# A nanobody against subunit E of the Enterococcus V-type ATPase

The binder covers a patch of Enterococcus V-type ATPase subunit E where a short loop leads into a strand, followed by a helix. The strand offers backbone groups for hydrogen bonding, while the helix presents mostly polar and acidic side chains. The binder is a nanobody of 125 residues, numbered sequentially along the chain and not by an antibody scheme.

Target sequence: MDSIEKIIQQINEKSAEERTLIETTEQTRQTNEFFEKKKQIEETAAKQREKQLQQVTQKYKQLQTRQQMESRQQLLTEKQQFLNSLFTEALYAMQSWTKQDQRQFAKEALSTLPLTGEQIFLAGEKSTEIFTKEWLSLITKELPYQLRLSKSLVPNQAGFLIDDHGVQYNFLYKNLIQDIEESVRFEMATYLFG

Starting nanobody: DVQLVESGGGLVQPGGSLRLSCAASGRTSSIKDMGWFRQAPGKAREFVVAIKRGGSTADAVSLEGRFTISRDNAKNTVYLQINSLRPEDTAVYYCASGKFGGNVWSFRDDLWDYWGQGTLVTVSS

This is the structural model for those sequences.
């Protein structure tokens, strides 16, 4: 091999090495760019899945809490409707008592009162045939106080009132039942919302 | 002991409305009854309206239903709504508490346990 041929061969070999280096550098760059984009896509997809899961979880918790509240409210409503029916039946039953039973109730109620002297008895309009002047005259003998029957009636009510100089003892049947009903409703509200 | 503090009094025109408040503090769990009385100049203190813990109310018949009481048990506060105000409604309004409970109502001021200082309502033409 003469000296000119060796020089030409060295130039060709150096050019091939430079081309190979350029090709390898570009391959590495493209490979790195691919993995960076893949990583970015994978990270974005993972973040979006996590966000969607969080949104579904939050919505499910909200629905569960709402359903629990609605079930408690529905149960309360059903219990209140049942109690209303019982109280309506109780009022009707008290108004349907025999004359003797209503008079016995009144006698027991009047015996518990811490009264002296003359007191005013007001009959409910529906109870005028039960709480008569004649009956009051008899019952007064068994009491430590006197009763005077008022000419004034309590309109559209069954039962009676006692007025002791600005202190009223209310034995109207509707009001007695209403007091019990309000106490039961308060206890239910405390249990459910306390 | 129970302390009662009224508020909301003032000057109003006839036909107007006013809402009074009474806040209770201290041993409020012992209160069964709360109510309002009023005292006009030169007159005896008179019953206006009362409320039970359970929400039942009674009012003076002479007031023709113009006075409405309500109760917020969580705040230990009662309110008196006064509507269609008249010059004769001018008075000091007192809040009171009692322990009558049940089916007993008292319209006598000497039977109520604790009293507020009063708030003045003036109705001027």
């Amino acid at each position: 091999m003469d000296s000119i041929e060796k020089i030409i061969q060295q130039i060709n070999e150096k050019s091939a090495e430079e081309r190979t280096l350029i090709e390898t550098t570009e391959q590495t760059r493209q490979t790195n760019e691919f993995f960076e984009k893949k990583k970015q896509i994978e990270e974005t997809a993972a973040k979006q899945r996590e966000k969607q899961l969080q949104q579904v979880t939050q919505k499910y918790k909200q629905l569960q809490t709402r359903q629990q509240m609605e079930s408690r409210q529905q149960l309360l409503t059903e219990k209140q409707q049942f109690l209303n029916s019982l109280f309506t039946e109780a009022l009707y039953a008290m108004q349907s008592w025999t004359k003797q039973d209503q008079r016995q109730f009144a006698k027991e109620a009047l015996s518990t009162l811490p009264l002296t002297g003359e007191q005013i008895f007001l009959a409910g309009e529906k109870s005028t045939e039960i709480f008569t002047k004649e009956w009051l005259s008899l019952i007064t003998k068994e009491l430590p106080y006197q009763l005077r029957l008022s000419k004034s009636l309590v309109p559209n009510q069954a039962g009676f009132l006692i007025d002791d100089h600005g202190v009223q003892y209310n034995f109207l049947y509707k009001n007695l039942i209403q007091d019990i009903e309000e106490s039961v409703r308060f206890e239910m509200a405390t249990y459910l919302f306390g | 002991d129970v302390q009662l503090v009224e508020s909301g009094g003032g000057l109003v025109q006839p036909g107007g409305s006013l809402r009074l408040s009474c806040a209770a503090s201290g041993r409020t769990s012992s209160i069964k009854d709360m109510g309002w009385f009023r005292q006009a100049p030169g007159k005896a203190r008179e019953f206006v309206v009362a409320i039970k813990r359970g929400g039942s109310t009674a009012d003076a018949v002479s007031l023709e239903g113009r006075f409405t009481i309500s109760r917020d048990n969580a705040k230990n506060t009662v309110y008196l709504q006064i509507n269609s105000l008249r010059p004769e409604d001018t008075a000091v309004y007192y809040c009171a508490s009692g322990k009558f409970g049940g089916n007993v109502w008292s319209f006598r001021d000497d039977l109520w346990d604790y009293w507020g200082q009063g708030t003045l309502v003036t109705v001027s033409s």

At the outset, the nanobody's CDR3 loop lies along the target strand. Binder residues N103, W105 and F107 pair backbone to backbone with target N170, Q168 and G166, respectively. Binder V104 rests against target Y169, and binder R108 against target G166. From CDR2, S56 hydrogen-bonds to E182 on the target helix.

Every structure and every effect on binding described here comes from computation, with no experiment behind it. Each variant is compared with its parent, the best design up to that point. Mutations are always in the binder.

## 1. T57S, W105Y and L111D

In the starting design, T57 has no steady contact with the target, W105 pairs with the backbone of target Q168, and L111 only grazes target V167. The variant ranks better and becomes the parent.

Y105 keeps the backbone pairing and adds packing against target N170. S57 brushes target N175, and D111 remains at the edge of V167. The tyrosine's new contact is a plausible source of the gain, but the three mutations cannot be separated here.

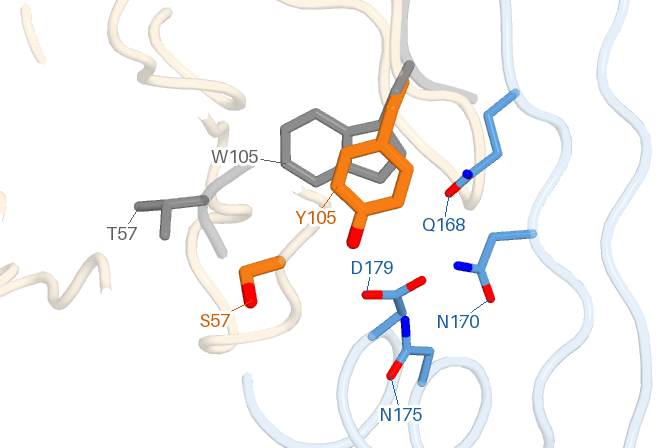
W105Y and T57S are shown with old side chains in gray, new ones in orange, and target Q168, N170, N175 and D179 in blue. Each close-up shows one of several predicted models, with close polar atoms joined by dashes; the text goes by what most predictions agree on, which may be fewer bonds.

## 2. G54S

G54 in CDR2 hydrogen-bonds through its backbone to target E182. Serine here is expected to enhance affinity, and the mutation is carried forward.

S54 hydrogen-bonds to target D179 and sits against both D179 and E182. Its neighbors adjust: the S57 backbone gains a bond to target N175, while R53 loses its packing against E182 and S56 its bond to target Q178. A small hydroxyl donor probably suits this acidic face because it can reach a carboxylate without crowding the helix.

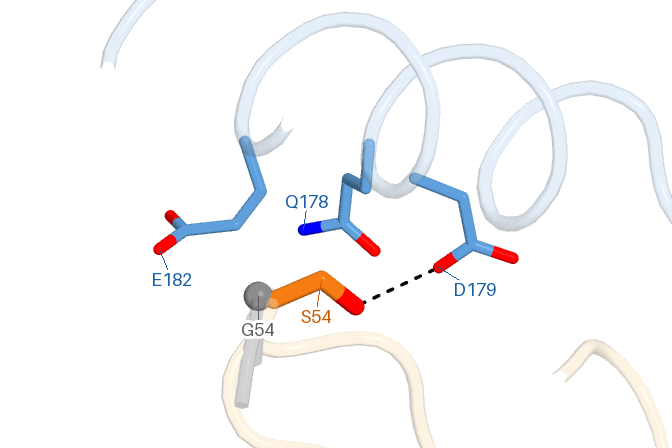
G54S is shown beside target Q178, D179 and E182.

## 3. N103Y

N103 pairs its backbone with target N170, bonds to that residue's backbone through its side chain, and packs against it. With tyrosine, the design ranks about the same, so the parent stays.

Y103 preserves the backbone pairing and lies against target L113, Y169 and F171. The new hydrophobic contact may roughly repay the lost side-chain hydrogen bond.

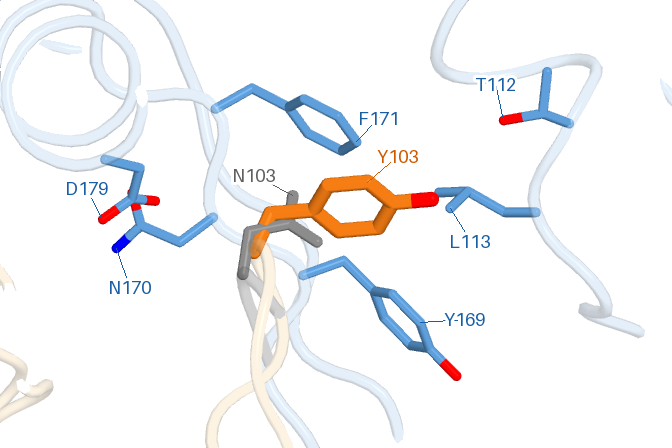
N103Y appears among target residues including L113, Y169, N170 and F171.

## 4. R53K

R53 now makes only glancing contact with target E182. Exchanging it for lysine leaves predicted affinity essentially unchanged, and arginine is retained.

K53 is just as marginal a neighbor of E182. The swap keeps the positive charge at a peripheral position, which probably explains why it matters so little.

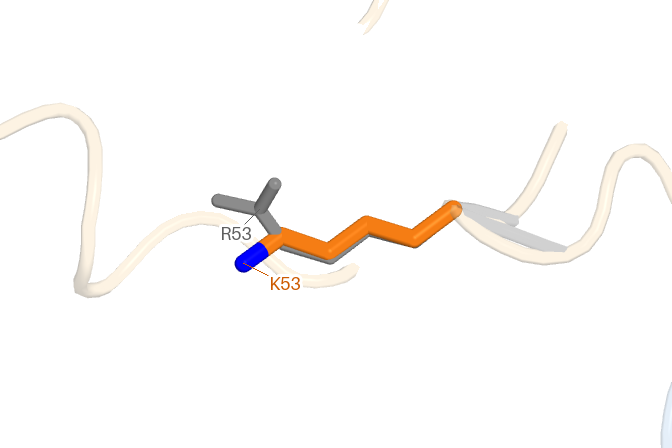
R53K is shown with no target residue near enough to draw.

## 5. N103I

Isoleucine replaces N103, whose backbone and side chain both engage target N170. The variant ranks level with the parent and is not adopted.

I103 maintains the main-chain pairing and meets target Y169 and F171. As with tyrosine, nonpolar packing seems an even trade for the amide's contacts in this parent.

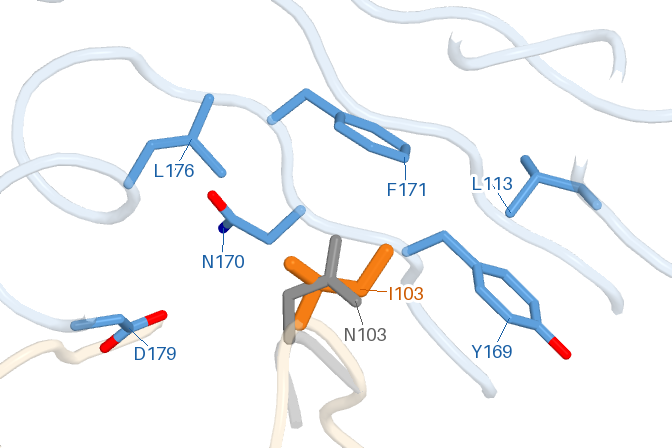
N103I is drawn with nearby target residues, including Y169, N170 and F171.

## 6. S54R, G102I and F107W

S54 bonds to target D179, which G102 only skims. F107 pairs with the backbone of target G166 and packs against G166 and Q168. Together the mutations rank far worse, and the parent stands.

The variant cannot be placed on the target with confidence, so there are no new contacts to interpret. All three residues grow, making crowding a reasonable guess, but no single mutation can be blamed.

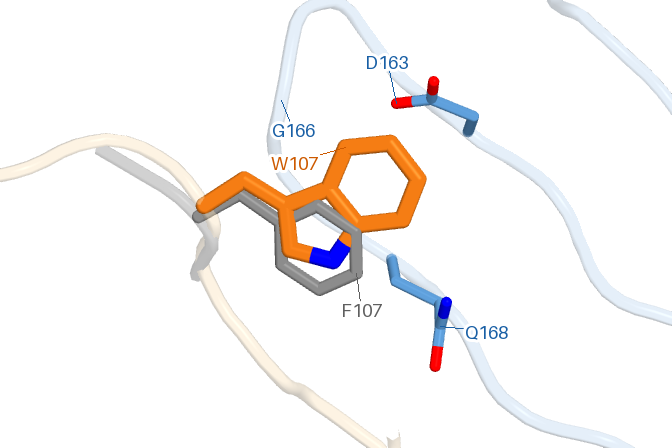
F107W is shown near target D163, G166 and Q168.

## 7. S54L

This time S54 changes alone, from a residue that bonds to target D179 and nestles against D179 and E182. Leucine is expected to reduce affinity sharply, so serine stays.

L54 lies against target E181 and E182 and has no bond to D179. Binder R53 gains a salt bridge with E182, and S56 gains a bond to target Q178, but S56 loses its hold on target N175 and D179. The larger, nonpolar side chain appears to shift CDR2 along the helix. An attractive new contact need not repay what was given up to make it.

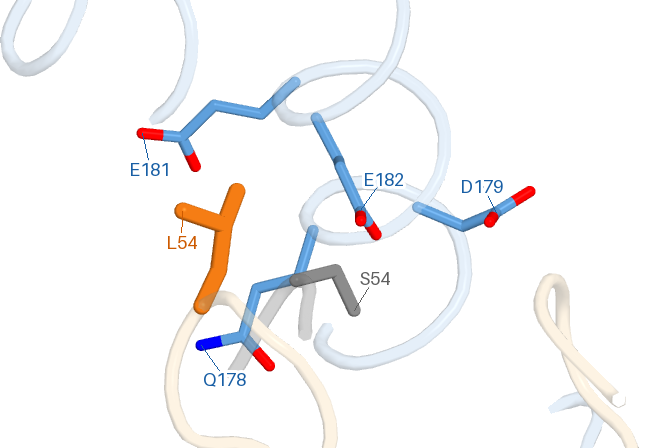
S54L is shown against target Q178, D179, E181 and E182.

## 8. A58G, Y105V and D111S

A58 lightly touches target Q168 and N170, Y105 pairs with Q168 and leans on N170, and D111 grazes target V167. This combination ranks worse and is set aside.

V105 retains the backbone pairing but no longer packs against N170, and neither G58 nor S111 holds a steady target contact. Losing the aromatic ring may contribute, though the other mutations could share the cost.

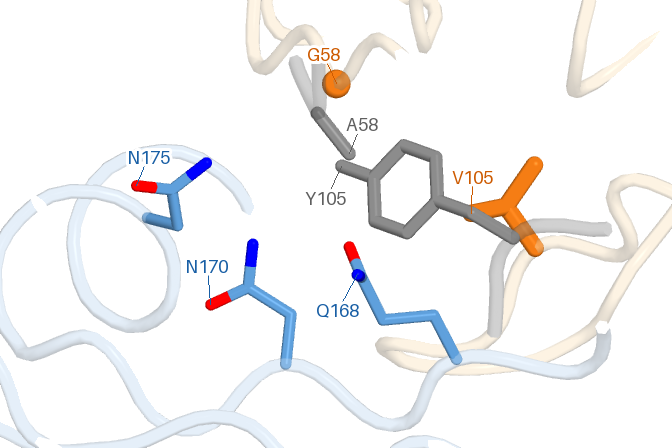
Y105V and A58G appear with target Q168, N170 and N175.

## 9. F107D

F107 pairs with the main chain of target G166 while resting on G166 and Q168. Aspartate ranks far worse, and phenylalanine is kept.

No reliable binding arrangement emerges. A likely explanation is that a short, charged side chain cannot cover this loop and strand as a flat ring does, and is costly to withdraw from water.

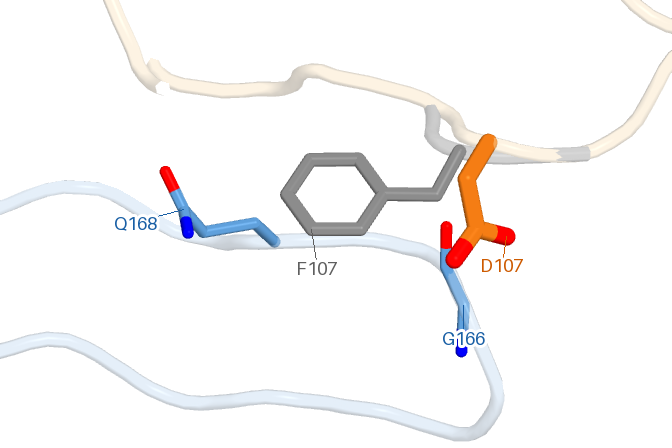
F107D is shown near target G166 and Q168, with the variant laid onto the parent's pose.

## 10. D111V

D111 has only a faint contact with target V167. Valine is expected to reduce affinity greatly, leaving the parent in place.

The modelled complex becomes uncertain, and so slight a contact does not explain so large a loss. Aspartate might help CDR3 hold its shape, but that is conjecture.

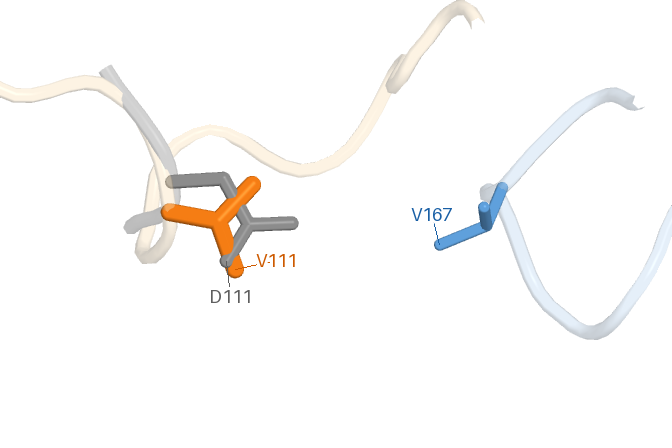
D111V is drawn next to target V167.

## 11. S56Y, Y105T and F107S

S56 hydrogen-bonds to target D179 and the backbone of target N175. Y105 packs against target N170, and F107 against target G166 and Q168. The triple mutant ranks worse and goes no further.

Y56 trades the serine's bonds for one to N170 and lies against N170 and N175. Meanwhile, binder S54 and S57 lose their bonds to the helix. T105 and S107 keep their backbone pairing but lose the packing of the rings, although S107 adds a bond to the G166 backbone. The cost could come from either loop or from both.

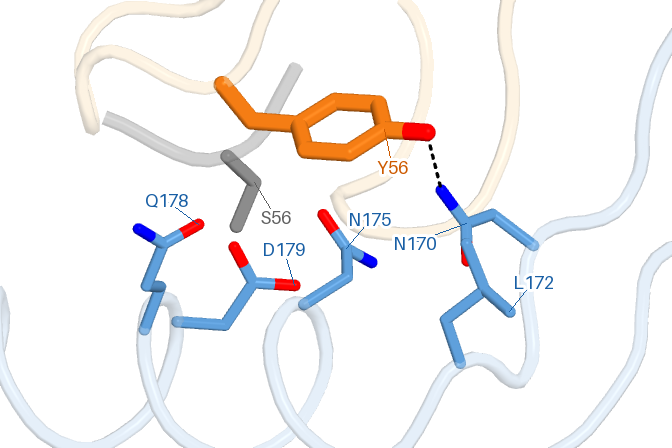
S56Y is shown among target N170, L172, N175, Q178 and D179.

## 12. G55T, V104L and F107T

G55 just reaches target Q178, V104 sits against target Y169, and F107 covers target G166 and Q168. Predicted affinity falls steeply with these mutations, and none is kept.

The variant has no trustworthy placement on the target. Removing the F107 ring is a suspect, given variant 9, but the effects at positions 55 and 104 are not isolated.

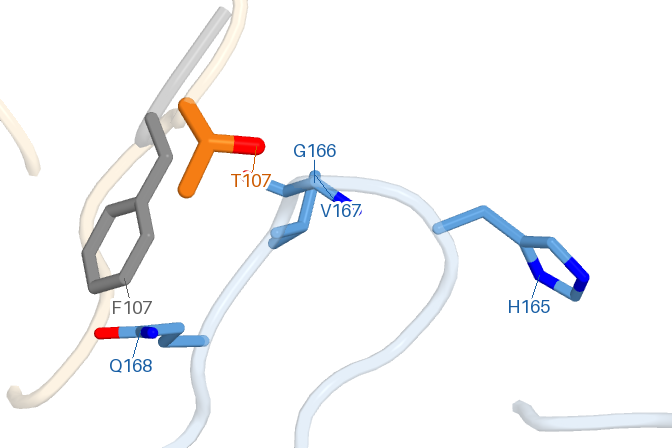
F107T appears beside target H165, G166, V167 and Q168.

## 13. G102N

G102, just ahead of the strand-pairing stretch of CDR3, makes passing contact with target D179. Asparagine ranks better, and this variant is the new parent.

N102 itself has no steady target contact. Its neighbor N103, however, now packs against target F171 in place of N170, while keeping its hydrogen bonds. The benefit is probably indirect: replacing a flexible glycine may favor a loop shape that fits the strand.

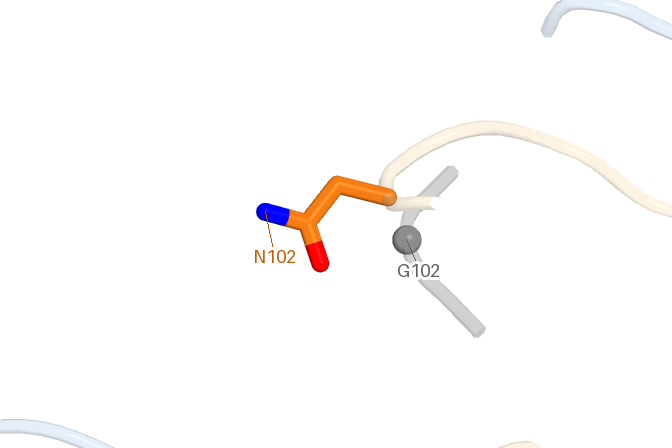
G102N is shown with no target residue within drawing distance.

## 14. S54R, G55L and R108H

S54 bonds to target D179, and G55 brushes target Q178. R108 hydrogen-bonds to the backbones of target D164 and H165 and lies along G166 and V167. The variant ranks far worse, so the parent is unchanged.

Its position on the target is too uncertain to assign contacts. Histidine lacks arginine's reach, and the bulkier CDR2 residues may fit the helix poorly. S54R also appeared in variant 6, but in neither case does it act alone.

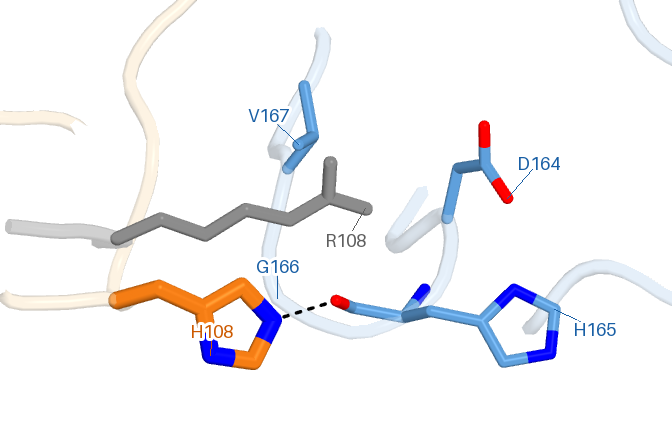
R108H is drawn with target D164, H165, G166 and V167.

## 15. N103L

In the current parent, N103 hydrogen-bonds to target N170 and rests on target F171. Leucine is expected to reduce affinity by a wide margin and is not retained.

L103 keeps the backbone pairing and touches target F171 and L176, but loses the side-chain bond. That loss alone cannot explain the result, since tyrosine and isoleucine gave up the same bond at no clear cost. Those variants had G102, so either the neighboring N102 or leucine's particular shape may make the difference.

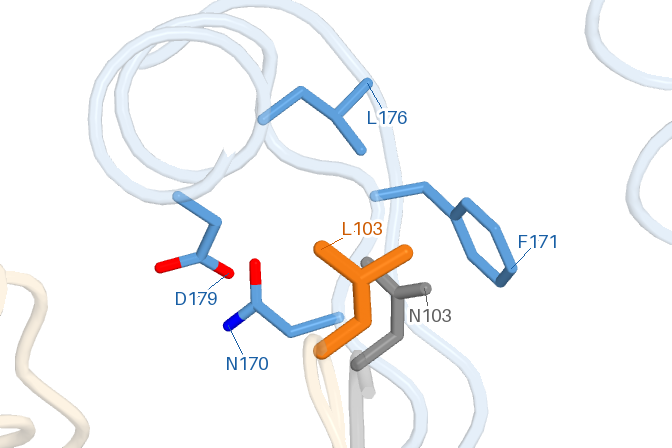
N103L is shown with target N170, F171, L176 and D179.

## 16. Y105H

Y105 pairs with the backbone of target Q168 and packs against target N170. With histidine, the design ranks far worse, and tyrosine remains.

The backbone pairing survives, but H105 loses the N170 packing, and binder N103 no longer rests on target F171. The smaller, more polar ring may seat this part of CDR3 less well.

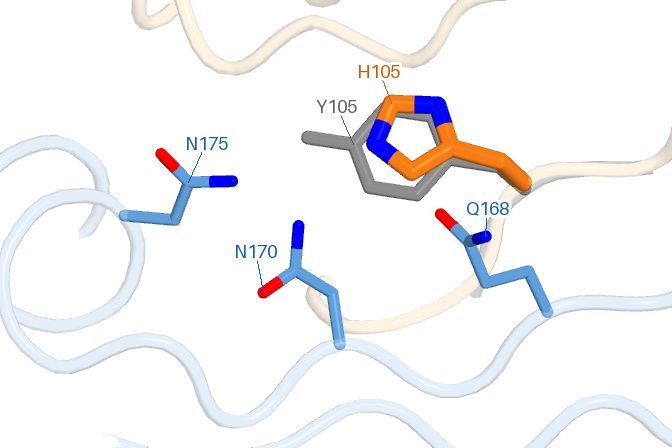
Y105H appears alongside target Q168, N170 and N175.

## 17. N103F, Y105F and D111L

N103 bonds to target N170 and touches F171, Y105 lies against N170, and D111 skims target V167. These mutations are expected to reduce affinity, and the parent is kept.

F103 loses the side-chain bond and packs against target F171 and L176. F105 reproduces the tyrosine's contacts, L111 stays marginal, and the backbone of binder S56 gains a bond to target Q178. Positions 103 and 111 are plausible sources of the loss, given variants 15 and 10, but the missing tyrosine hydroxyl cannot be excluded.

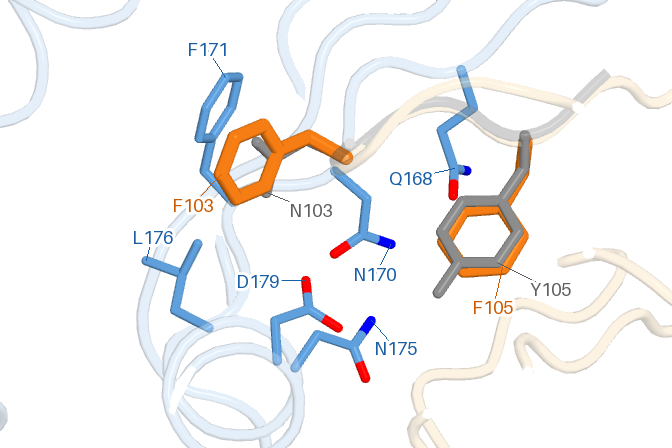
N103F and Y105F are shown with target residues including Q168, N170, F171 and L176.

## 18. S57N

S57 hydrogen-bonds through its backbone to target N175. Asparagine makes no appreciable difference to the ranking, so serine stays.

N57 forms the same bond. Because the contact uses the binder's main chain, the side chain probably has some freedom to vary.

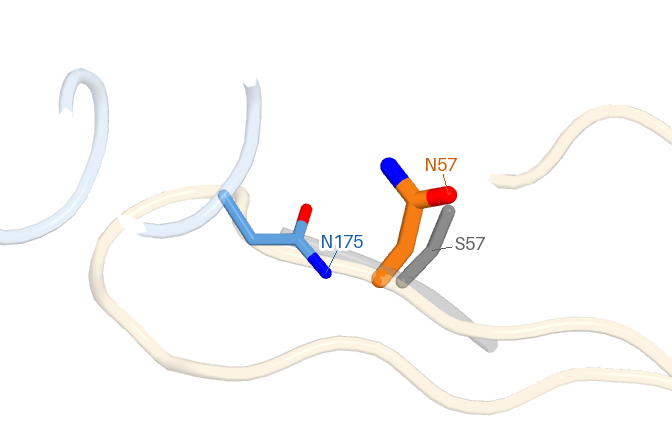
S57N is drawn beside target N175.

## The resulting design and what the target favors

The best design is variant 13, which carries G54S, T57S, G102N, W105Y and L111D. It ranks far better than the starting nanobody, and its interface is predicted with moderate confidence.

Final nanobody: DVQLVESGGGLVQPGGSLRLSCAASGRTSSIKDMGWFRQAPGKAREFVVAIKRSGSSADAVSLEGRFTISRDNAKNTVYLQINSLRPEDTAVYYCASGKFGNNVYSFRDDDWDYWGQGTLVTVSS

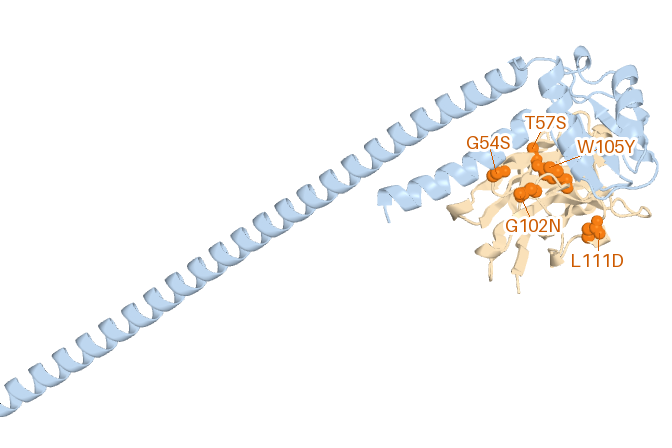
The whole final complex is shown with the target in pale blue, the binder in pale orange, and side chains that differ from the start as orange spheres.

The predictions favor a CDR3 that pairs its backbone with target N170, Q168 and G166 through binder positions 103, 105 and 107. Several poorer variants keep that pairing, so side chains matter too. Tyrosine is preferred at 105, where it packs against N170, and phenylalanine at 107, where it covers G166 and Q168. Asparagine is the safest choice at 103, although tyrosine and isoleucine are tolerated next to G102. Binder V104 against target Y169 and binder R108 along target D164 to V167 complete this surface, though neither is tested alone.

On the acidic helix, the predictions favor small polar residues in CDR2. The clearest case is serine at 54, which bonds to target D179, supported by binder S56 and the backbone of position 57. They also favor N102 and D111 in CDR3, despite little direct contact with the target. Conservative swaps at 53 and 57 change little.

The single mutations to avoid, by these predictions, are S54L, Y105H, F107D, D111V and, alongside N102, N103L. Combinations that add bulk at binder positions 54 to 56 or remove the rings at 105 and 107 also rank poorly, even when they create new contacts.